Mutational analysis of a nanobody designed against a BRCT domain of PAX-interacting protein 1

The target was a BRCT domain of mouse PAX-interacting protein 1.

Target sequence: TPLVLFTGFEPVQVQQYIKKLYILGGEVAECTKKCTHLIASKVTRTVKFLTAISVVKHIVTPDWLEECFKRQTFIDEQNYIL

Starting nanobody, numbered sequentially rather than by an antibody scheme: EVQLVESGGGLVQAGGSLRLFCAASGFNFSNWLVAWLRQAPGKRREWVALIFFEGDLDYAKSVKDRFTISRDNAKNTVSLQMNSLKPEDTAIYFCAKFQDDDDLFYVSWGQGTQVTVSS

Predicted starting complex, target first:
């Protein structure tokens, strides 16, 4: 089950992604340590972003989630790597 | 630390009503994305109702027109009015808040409150 964090989004943008994630059967993560996927709009230089890329298995663009939603299943991350 | 405490669950006959409450400490609910989620035995957690950042409301199809989410900013609570309850509404109900901390969106949610609907 994907446990997802979002970074680089305005609140109004991210709320629709969160809804799509729960419809697909994923969840928003409670913390970086439990996170399987970081969905980022862009690469940033924040301490939180840099820490996340060192521990999180998948770092992808939001297009990954959009295509998952279109297909109604979680798909391979390789073509969406940030 | 942010805490969320759900309450108001219980056993109710089909067709009945319950009102769930979510109390928060450590933050205010105003201008936050807030949700009720539920998890039935053997099923994945699903969303039930949302209050969007702008204040708009959205509901899962299965509960639309039966459930009403509301926020009381003066009391710093969120509630879920559940009417015309059905046995398939039996689940643990969670109040969730999605929070931006240093440009990362995390979820916070409590222990949940059990709702059991008997026929």
């Amino acid at each position: 089950t994907p446990l997802v964090l979002f970074t680089g989004f305005e609140p109004v943008q991210v709320q629709q992604y969160i809804k799509k994630l729960y419809i697909l059967g994923g969840e928003v993560a409670e913390c970086t340590k439990k996170c399987t996927h970081l969905i980022a709009s862009k690469v940033t230089r924040t301490v939180k972003f840099l820490t996340a890329i060192s521990v999180v298995k998948h770092i992808v663009t939001p297009d990954w989630l959009e295509e998952c939603f279109k297909r109604q299943t979680f798909i391979d991350e390789q073509n969406y790597i940030l | 630390e942010v805490q969320l405490v759900e309450s108001g669950g219980g056993l109710v006959q089909a067709g009945g009503s319950l009102r769930l409450f979510c109390a928060a400490s450590g933050f205010n609910f105003s201008n936050w994305l807030v949700a009720w989620l539920r998890q039935a035995p053997g099923k994945r957690r699903e969303w039930v109702a949302l209050i969007f950042f702008e204040g708009d409301l959205d509901y899962a199809k299965s509960v639309k027109d039966r459930f009403t989410i509301s926020r009381d900013n003066a009391k710093n609570t969120v509630s879920l009015q559940m009417n015309s309850l059905k046995p398939e509404d039996t689940a643990i109900y969670f109040c969730a808040k999605f929070q931006d901390d240093d440009d990362l969106f995390y979820v916070s949610w409590g222990q949940g409150t059990q709702v059991t609907v008997s026929s």

All structures and binding outcomes described here were computed, and none came from measurement.

With the starting nanobody as the baseline, the first variant carried Asp103→His in CDR3. Computed binding was essentially unchanged, and the baseline was kept. Asp103 had hydrogen-bonded through its side chain to target Thr7 and the backbone of target Gly8. Histidine lost these bonds but retained the one from its own backbone to Thr7, suggesting that the carboxylate contributed little.

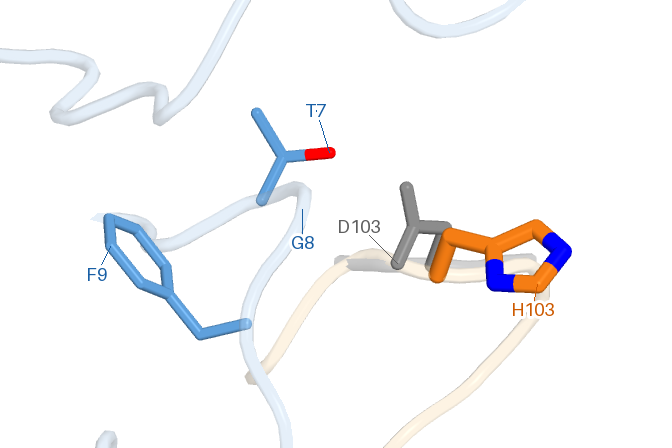
Asp103→His, with the old side chain in gray, the new one in orange, and target Thr7, Gly8 and Phe9 in blue. Here and below, any dashes link polar atoms that lie close in one sampled model; only those that persist from model to model count as bonds in the text.

The CDR3 mutation Val107→Trp was predicted to bind far worse. Valine had rested against target Val28 and Glu30 while forming a main-chain hydrogen bond with Ala29. With tryptophan, the nanobody could not be placed reliably. A bulky indole probably did not fit where the two backbones approached so closely.

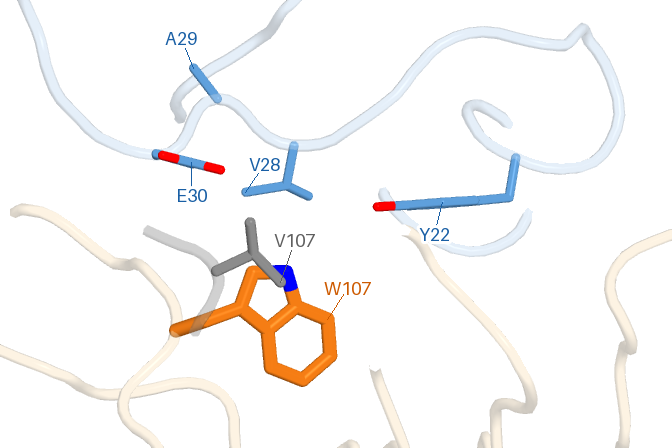
Val107→Trp beside target Tyr22, Val28, Ala29 and Glu30.

Leu33→Ser/Asp101→Gln, spanning CDR1 and CDR3, was far inferior by the score. Leu33 had packed against Gln15 and Ile18 on the target helix, whereas Asp101 only grazed target Lys48. No dependable binding mode emerged for the variant. Loss of the hydrophobic leucine contact was a plausible cause, but the two mutations were not separated.

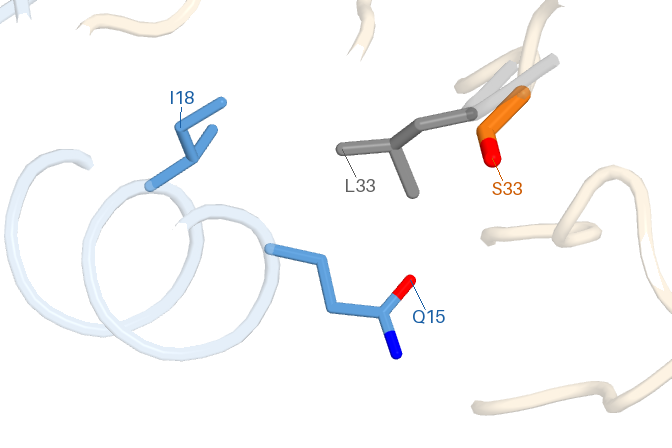
Leu33→Ser, overlaid on the baseline pose, with target Gln15 and Ile18.

With Asp58→Trp/Tyr106→Arg, in CDR2 and CDR3, the modelled interface deteriorated. Position 58 exchanged a salt bridge to target Lys19 for packing against Tyr22. Position 106 gave up contacts with target Leu5, Glu30 and Cys31 and brought a positive charge close to Lys48. The nanobody shifted: its framework Arg45 switched from target Glu27 to Glu30, its Trp47 moved from Lys19 to Tyr22 and Glu27, and its Leu37 left Tyr22. Either the lost salt bridge or the new repulsion could have been responsible.

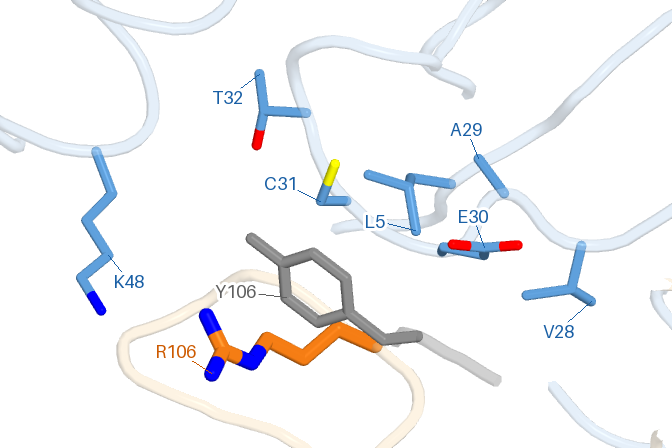
Tyr106→Arg among target residues including Leu5, Glu30, Cys31 and Lys48.

Asp103→Thr was level with the baseline by the score and was not adopted. Like histidine, threonine preserved only the backbone hydrogen bond to target Thr7, while nanobody Asp101 gained a backbone hydrogen bond to target Lys48. The aspartate side chain at position 103 again appeared dispensable.

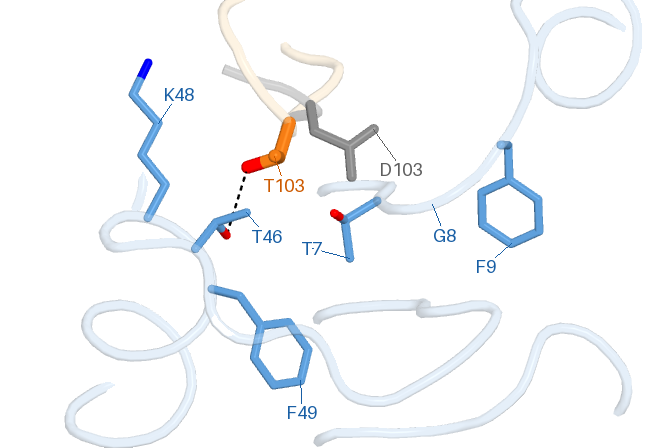
Asp103→Thr with target Thr7, Gly8, Phe9, Thr46, Lys48 and Phe49.

Phe53→Glu, in CDR2, lowered computed binding. The phenylalanine had lain against target Pro11 and Gln15, with its backbone hydrogen-bonded to Gln15. Glutamate found no lasting partner, and neighbouring Glu54 also lost its bond to Gln15, although nanobody Asp58 gained packing against target Lys19. The start of this helix seemed better suited to an aromatic face than to a carboxylate, which prefers to remain hydrated.

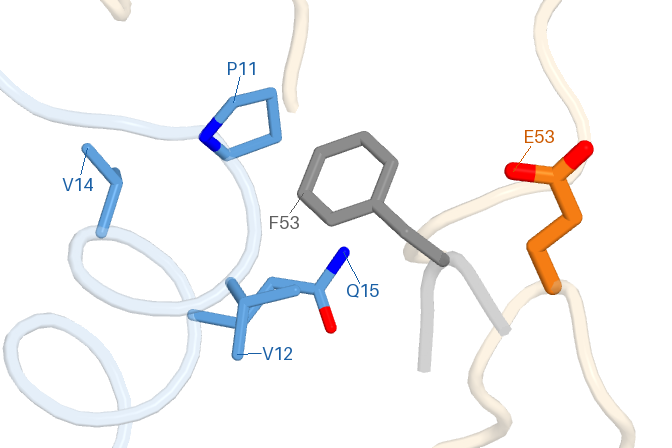
Phe53→Glu near target Pro11, Val12, Val14 and Gln15.

For Glu54→Asp/Phe98→Glu, computed binding fell sharply, and the complex could no longer be modelled with confidence. Glu54 in CDR2 had hydrogen-bonded to target Gln15, and Phe98 in CDR3 had covered target Ile18, Tyr22 and Val28. Placing a charge on that hydrophobic patch was likely costly, though the shorter reach of Asp54 may also have mattered.

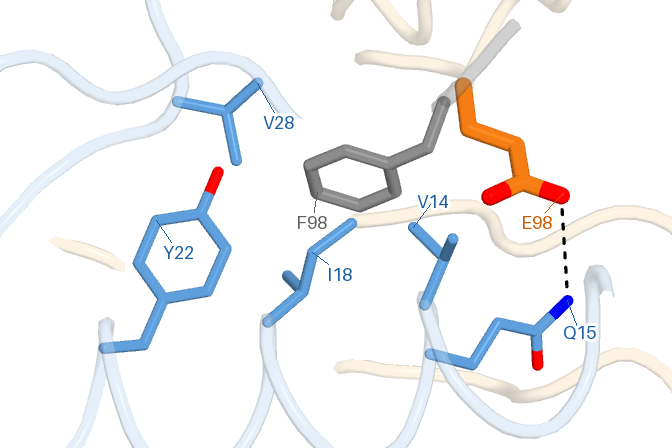
Phe98→Glu with target Val14, Gln15, Ile18, Tyr22 and Val28.

The CDR3 variant Asp101→Trp was predicted to bind much worse. Asp101 had made only glancing contact with target Lys48, yet its replacement left the position of the nanobody uncertain. The contacts did not explain so large an effect.

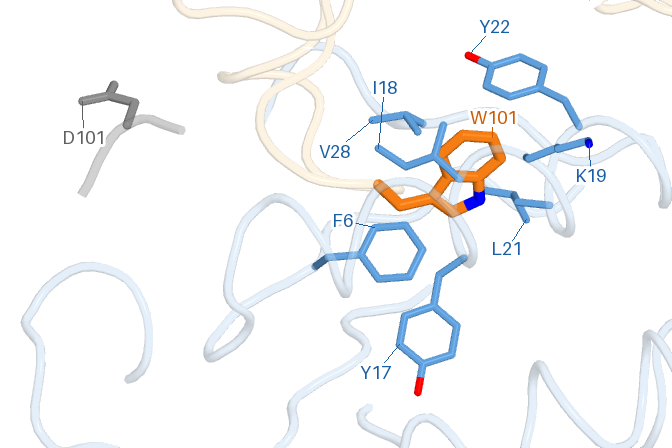
Asp101→Trp, superposed on the baseline pose, with target residues including Ile18, Leu21 and Tyr22.

Leu50→Arg, in CDR2, caused the modelled interface to deteriorate severely. Leucine had packed against target Lys19, which also formed a salt bridge with nanobody Asp58. The variant gave no trustworthy arrangement of the two proteins, possibly because arginine replaced a compact nonpolar contact with a long, positively charged side chain beside the lysine.

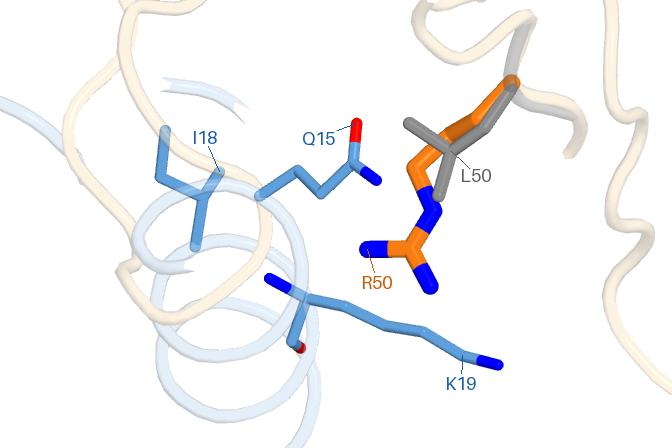
Leu50→Arg, overlaid on the baseline pose, with target Gln15, Ile18 and Lys19.

Leu33→Tyr/Phe105→Leu was greatly inferior by the score. In the baseline, Leu33 met target Gln15 and Ile18, while Phe105 in CDR3 paired its backbone with target Phe6 and set its ring against Pro11 and Val14. The variant had no well-defined docking. Crowding at position 33 and loss of the ring at position 105 were both possible explanations.

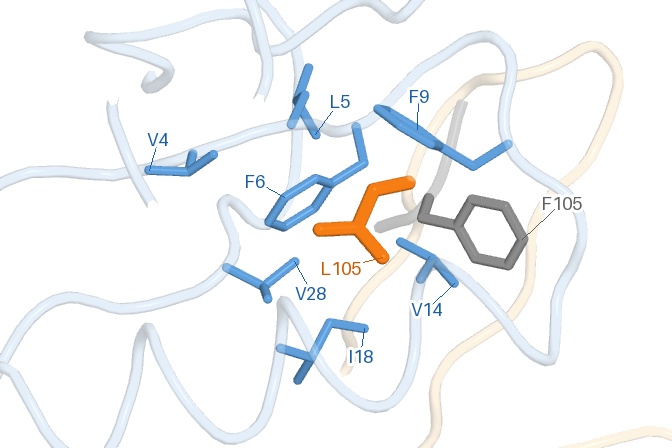
Phe105→Leu, superposed on the baseline pose, with target residues including Phe6, Phe9 and Val14.

Asp102→Asn/Tyr106→Ser, both in CDR3, left computed binding about where it was and was not carried forward. Asn102 lay against target Lys48 as aspartate had. Ser106 kept contact with target Glu30 but no longer reached Leu5 or Cys31, so the large ring at this position appeared unnecessary, at least in this combination.

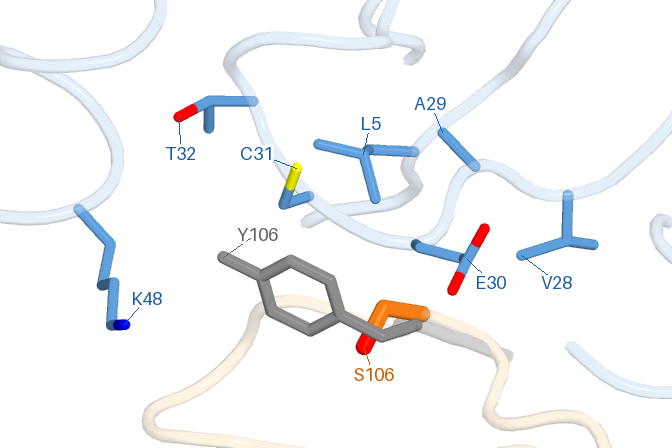
Tyr106→Ser among target residues including Leu5, Glu30 and Cys31.

Leu104→Asp, also in CDR3, was predicted to bind about as well as the baseline, which was retained. Aspartate lost the packing against target Leu5, stayed against Lys48 and added a hydrogen bond to Thr7. Nanobody Asp103 traded its bonds to Thr7 for a main-chain bond with target Gly8. In addition, nanobody Asp100 formed a salt bridge with Lys48, and Phe52 reached target Gln16. These gains may have offset the losses.

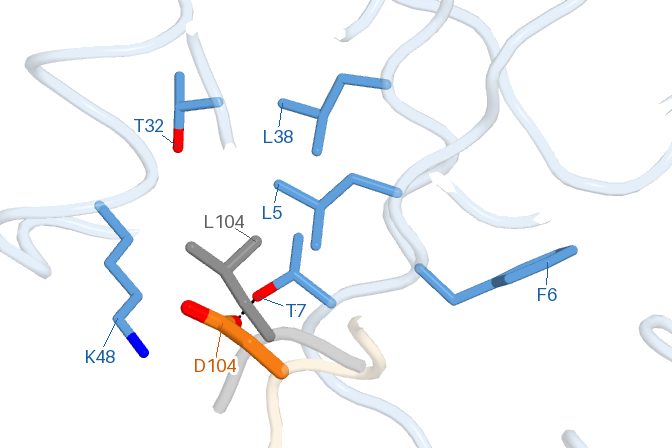
Leu104→Asp with target Leu5, Phe6, Thr7, Thr32, Leu38 and Lys48.

With Phe98→Tyr/Val107→Leu, computed binding dropped steeply, and no reliable complex was obtained. The first mutation added a hydroxyl to the ring that had contacted target Ile18, Tyr22 and Val28. The second enlarged the side chain beside the main-chain bond to target Ala29. Both substitutions were conservative, suggesting a close fit around Val28, but neither could be singled out.

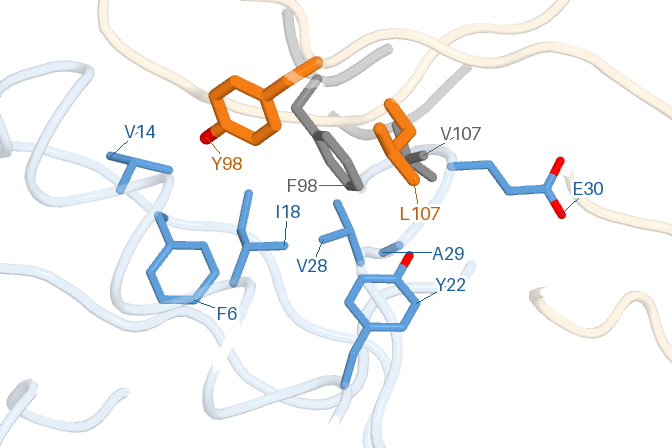
Phe98→Tyr/Val107→Leu with target residues including Ile18, Tyr22, Val28 and Ala29.

Asp103→Tyr was neither superior nor inferior by the score, leaving the starting nanobody as the baseline. Tyrosine retained only the backbone hydrogen bond to target Thr7. Together with histidine and threonine, it indicated that this position engaged the target mainly through its backbone and accepted side chains of quite different sizes.

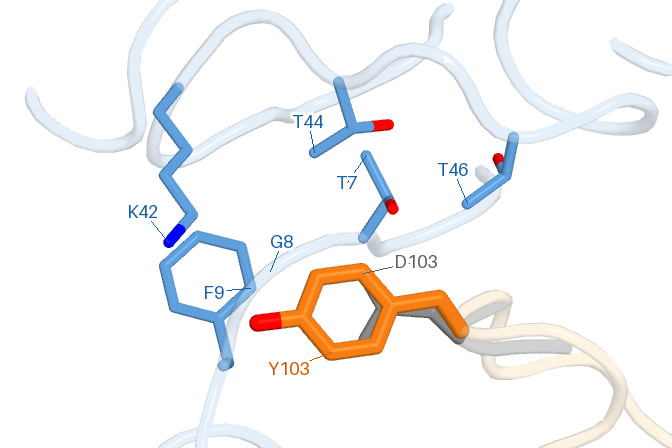
Asp103→Tyr with target Thr7, Gly8, Phe9, Lys42, Thr44 and Thr46.

Phe105→Tyr/Tyr106→Ser improved the modelled interface and became the baseline. Tyr105 kept the main-chain bond with target Phe6, packed against Phe6 and Val14 instead of Pro11 and Val14, and added a hydrogen bond to the backbone of target Phe9. Ser106 only brushed target Leu5, Val28, Ala29 and Glu30, and nanobody Leu50 lost its contact with Lys19. Because Ser106 had earlier appeared in a neutral variant, the new tyrosine hydroxyl was the likelier source of the gain, although this pair alone did not establish it.

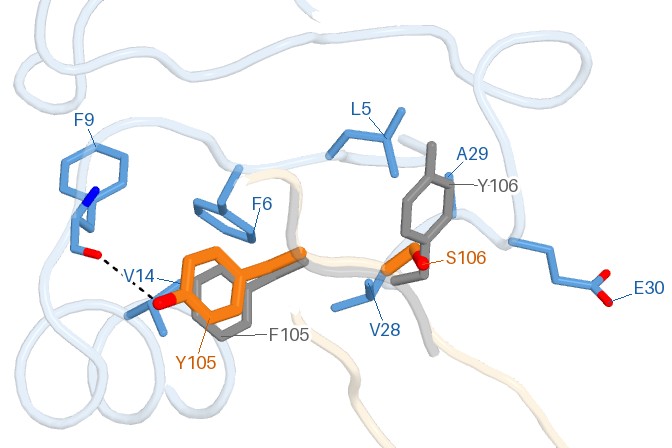
Phe105→Tyr/Tyr106→Ser with target residues including Phe6, Phe9, Val14 and Glu30.

Phe52→Asp/Tyr105→Phe made no appreciable difference to computed binding and was not adopted. In CDR2, Asp52 remained against target Gln15 and added a hydrogen bond to it, while nanobody Phe53 lost its backbone bond to the same residue. Phe105 maintained the contacts with target Phe6 and Val14 but, lacking the hydroxyl, lost the bond to Phe9. The mutations could have been individually neutral or could have cancelled each other.

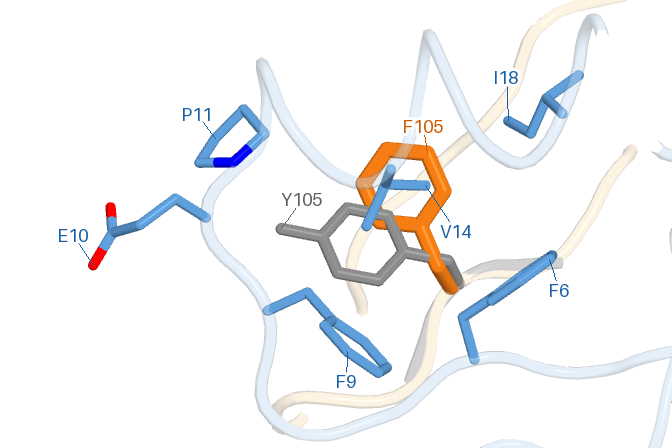
Tyr105→Phe with target Phe6, Phe9, Glu10, Pro11, Val14 and Ile18.

Phe52→Asp alone was predicted to bind better and joined Tyr105 and Ser106 in the baseline. Where phenylalanine had leaned on target Gln15, aspartate formed a salt bridge with Lys19. Gln15 lost its bond to the backbone of nanobody Phe53 but engaged CDR1, gaining hydrogen bonds with the backbones of Asn31 and Leu33 and packing against Trp32. Charge pairing and a closer CDR1 fit probably both helped. The preceding variant differed from this one only by having Phe105, so the comparison also supported a contribution from the Tyr105 hydroxyl.

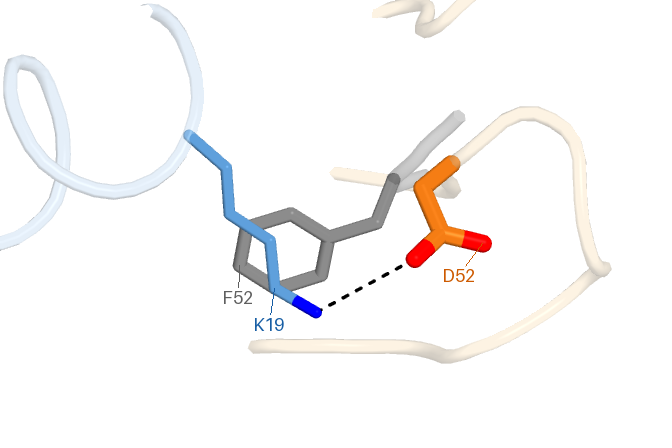
Phe52→Asp beside target Lys19, with the earlier nanobody overlaid on the variant's pose.

Asp102→Asn, in CDR3, was far inferior by the score and was discarded. Both side chains rested against target Lys48, so the contacts did not account for the result. Removing a negative charge near the lysine may have mattered, but the same mutation had been tolerated alongside Tyr106→Ser in the starting nanobody. Any need for that charge therefore seemed to depend on the surrounding sequence.

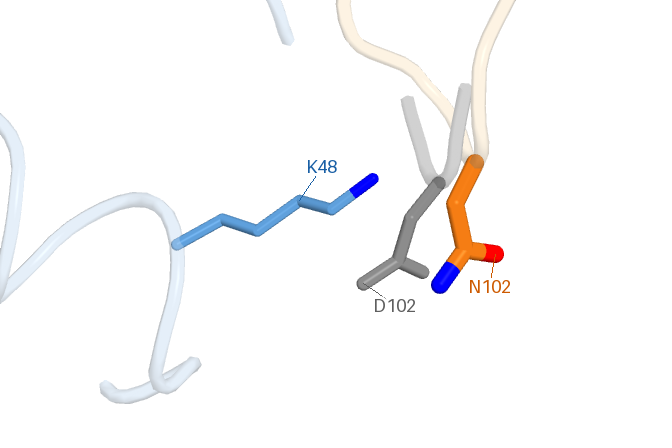
Asp102→Asn beside target Lys48.

With Val107→Ala, computed binding went up, and the mutation was retained. In the baseline, valine had touched target Val28, Ala29 and Glu30. Alanine packed only against Val28 but preserved the main-chain hydrogen bond with Ala29, while nanobody Leu33 lost its packing against target Gln15. A gain despite reduced contact suggested that a small side chain let the backbones pair more comfortably. That reading also fitted the poor outcomes with tryptophan and with the leucine-containing double mutation.

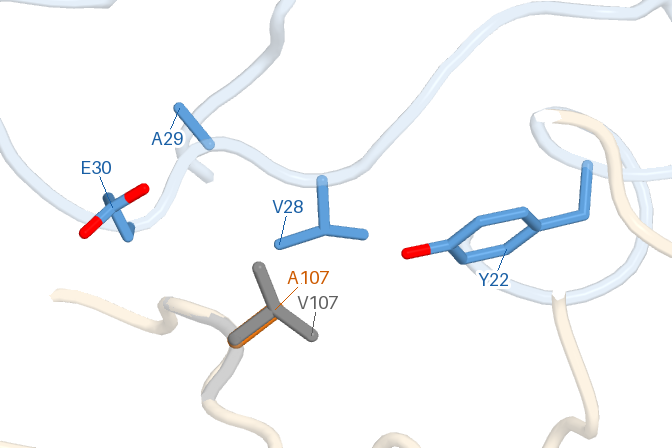
Val107→Ala beside target Tyr22, Val28, Ala29 and Glu30.

The best design overall carried Phe52→Asp/Phe105→Tyr/Tyr106→Ser/Val107→Ala. It was predicted to bind far better than the starting nanobody, and its interface was modelled with confidence.

Final sequence: EVQLVESGGGLVQAGGSLRLFCAASGFNFSNWLVAWLRQAPGKRREWVALIDFEGDLDYAKSVKDRFTISRDNAKNTVSLQMNSLKPEDTAIYFCAKFQDDDDLYSASWGQGTQVTVSS

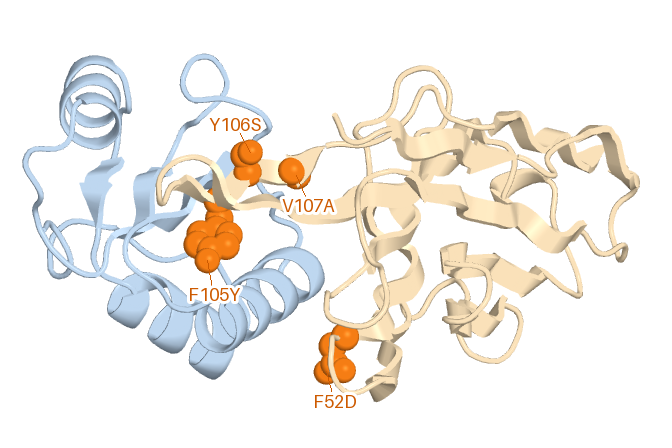
The final complex, with the target in pale blue, the nanobody in pale orange, and side chains that differ from the start as orange spheres.

Taken together, the predictions favored a CDR3 whose backbone bonded to target Phe6, Thr7 and Ala29. Within this loop they preferred tyrosine at position 105, combining ring packing with a hydrogen bond to the target Phe9 backbone, and a small residue, alanine, at 107. Aspartate was preferred to asparagine at 102 in the later background, and Asp101 formed a salt bridge with target Lys48 in the final model. Position 103 was permissive, 104 accepted leucine or aspartate, and serine sufficed at 106.

Along the target helix, the predictions favored negative charge near Lys19, supplied by nanobody Asp52 and Asp58, with nonpolar packing around it. Nanobody Phe53 lay near target Gln15, Leu33 and Leu50 covered Ile18 and Lys19, and Phe98 occupied the patch formed by Ile18, Tyr22 and Val28. The mutational evidence for positions 33, 58 and 98 came only from paired changes. Framework contacts, including Leu37 and Trp47 with target Tyr22 and Arg45 with target Glu27, were not probed by mutation.

The predictions argued against tryptophan at nanobody position 101 or 107, arginine at 50 and glutamate at 53. Less directly, they also disfavored a carboxylate at 98, facing the hydrophobic patch, and a positive charge at 106, close to target Lys48.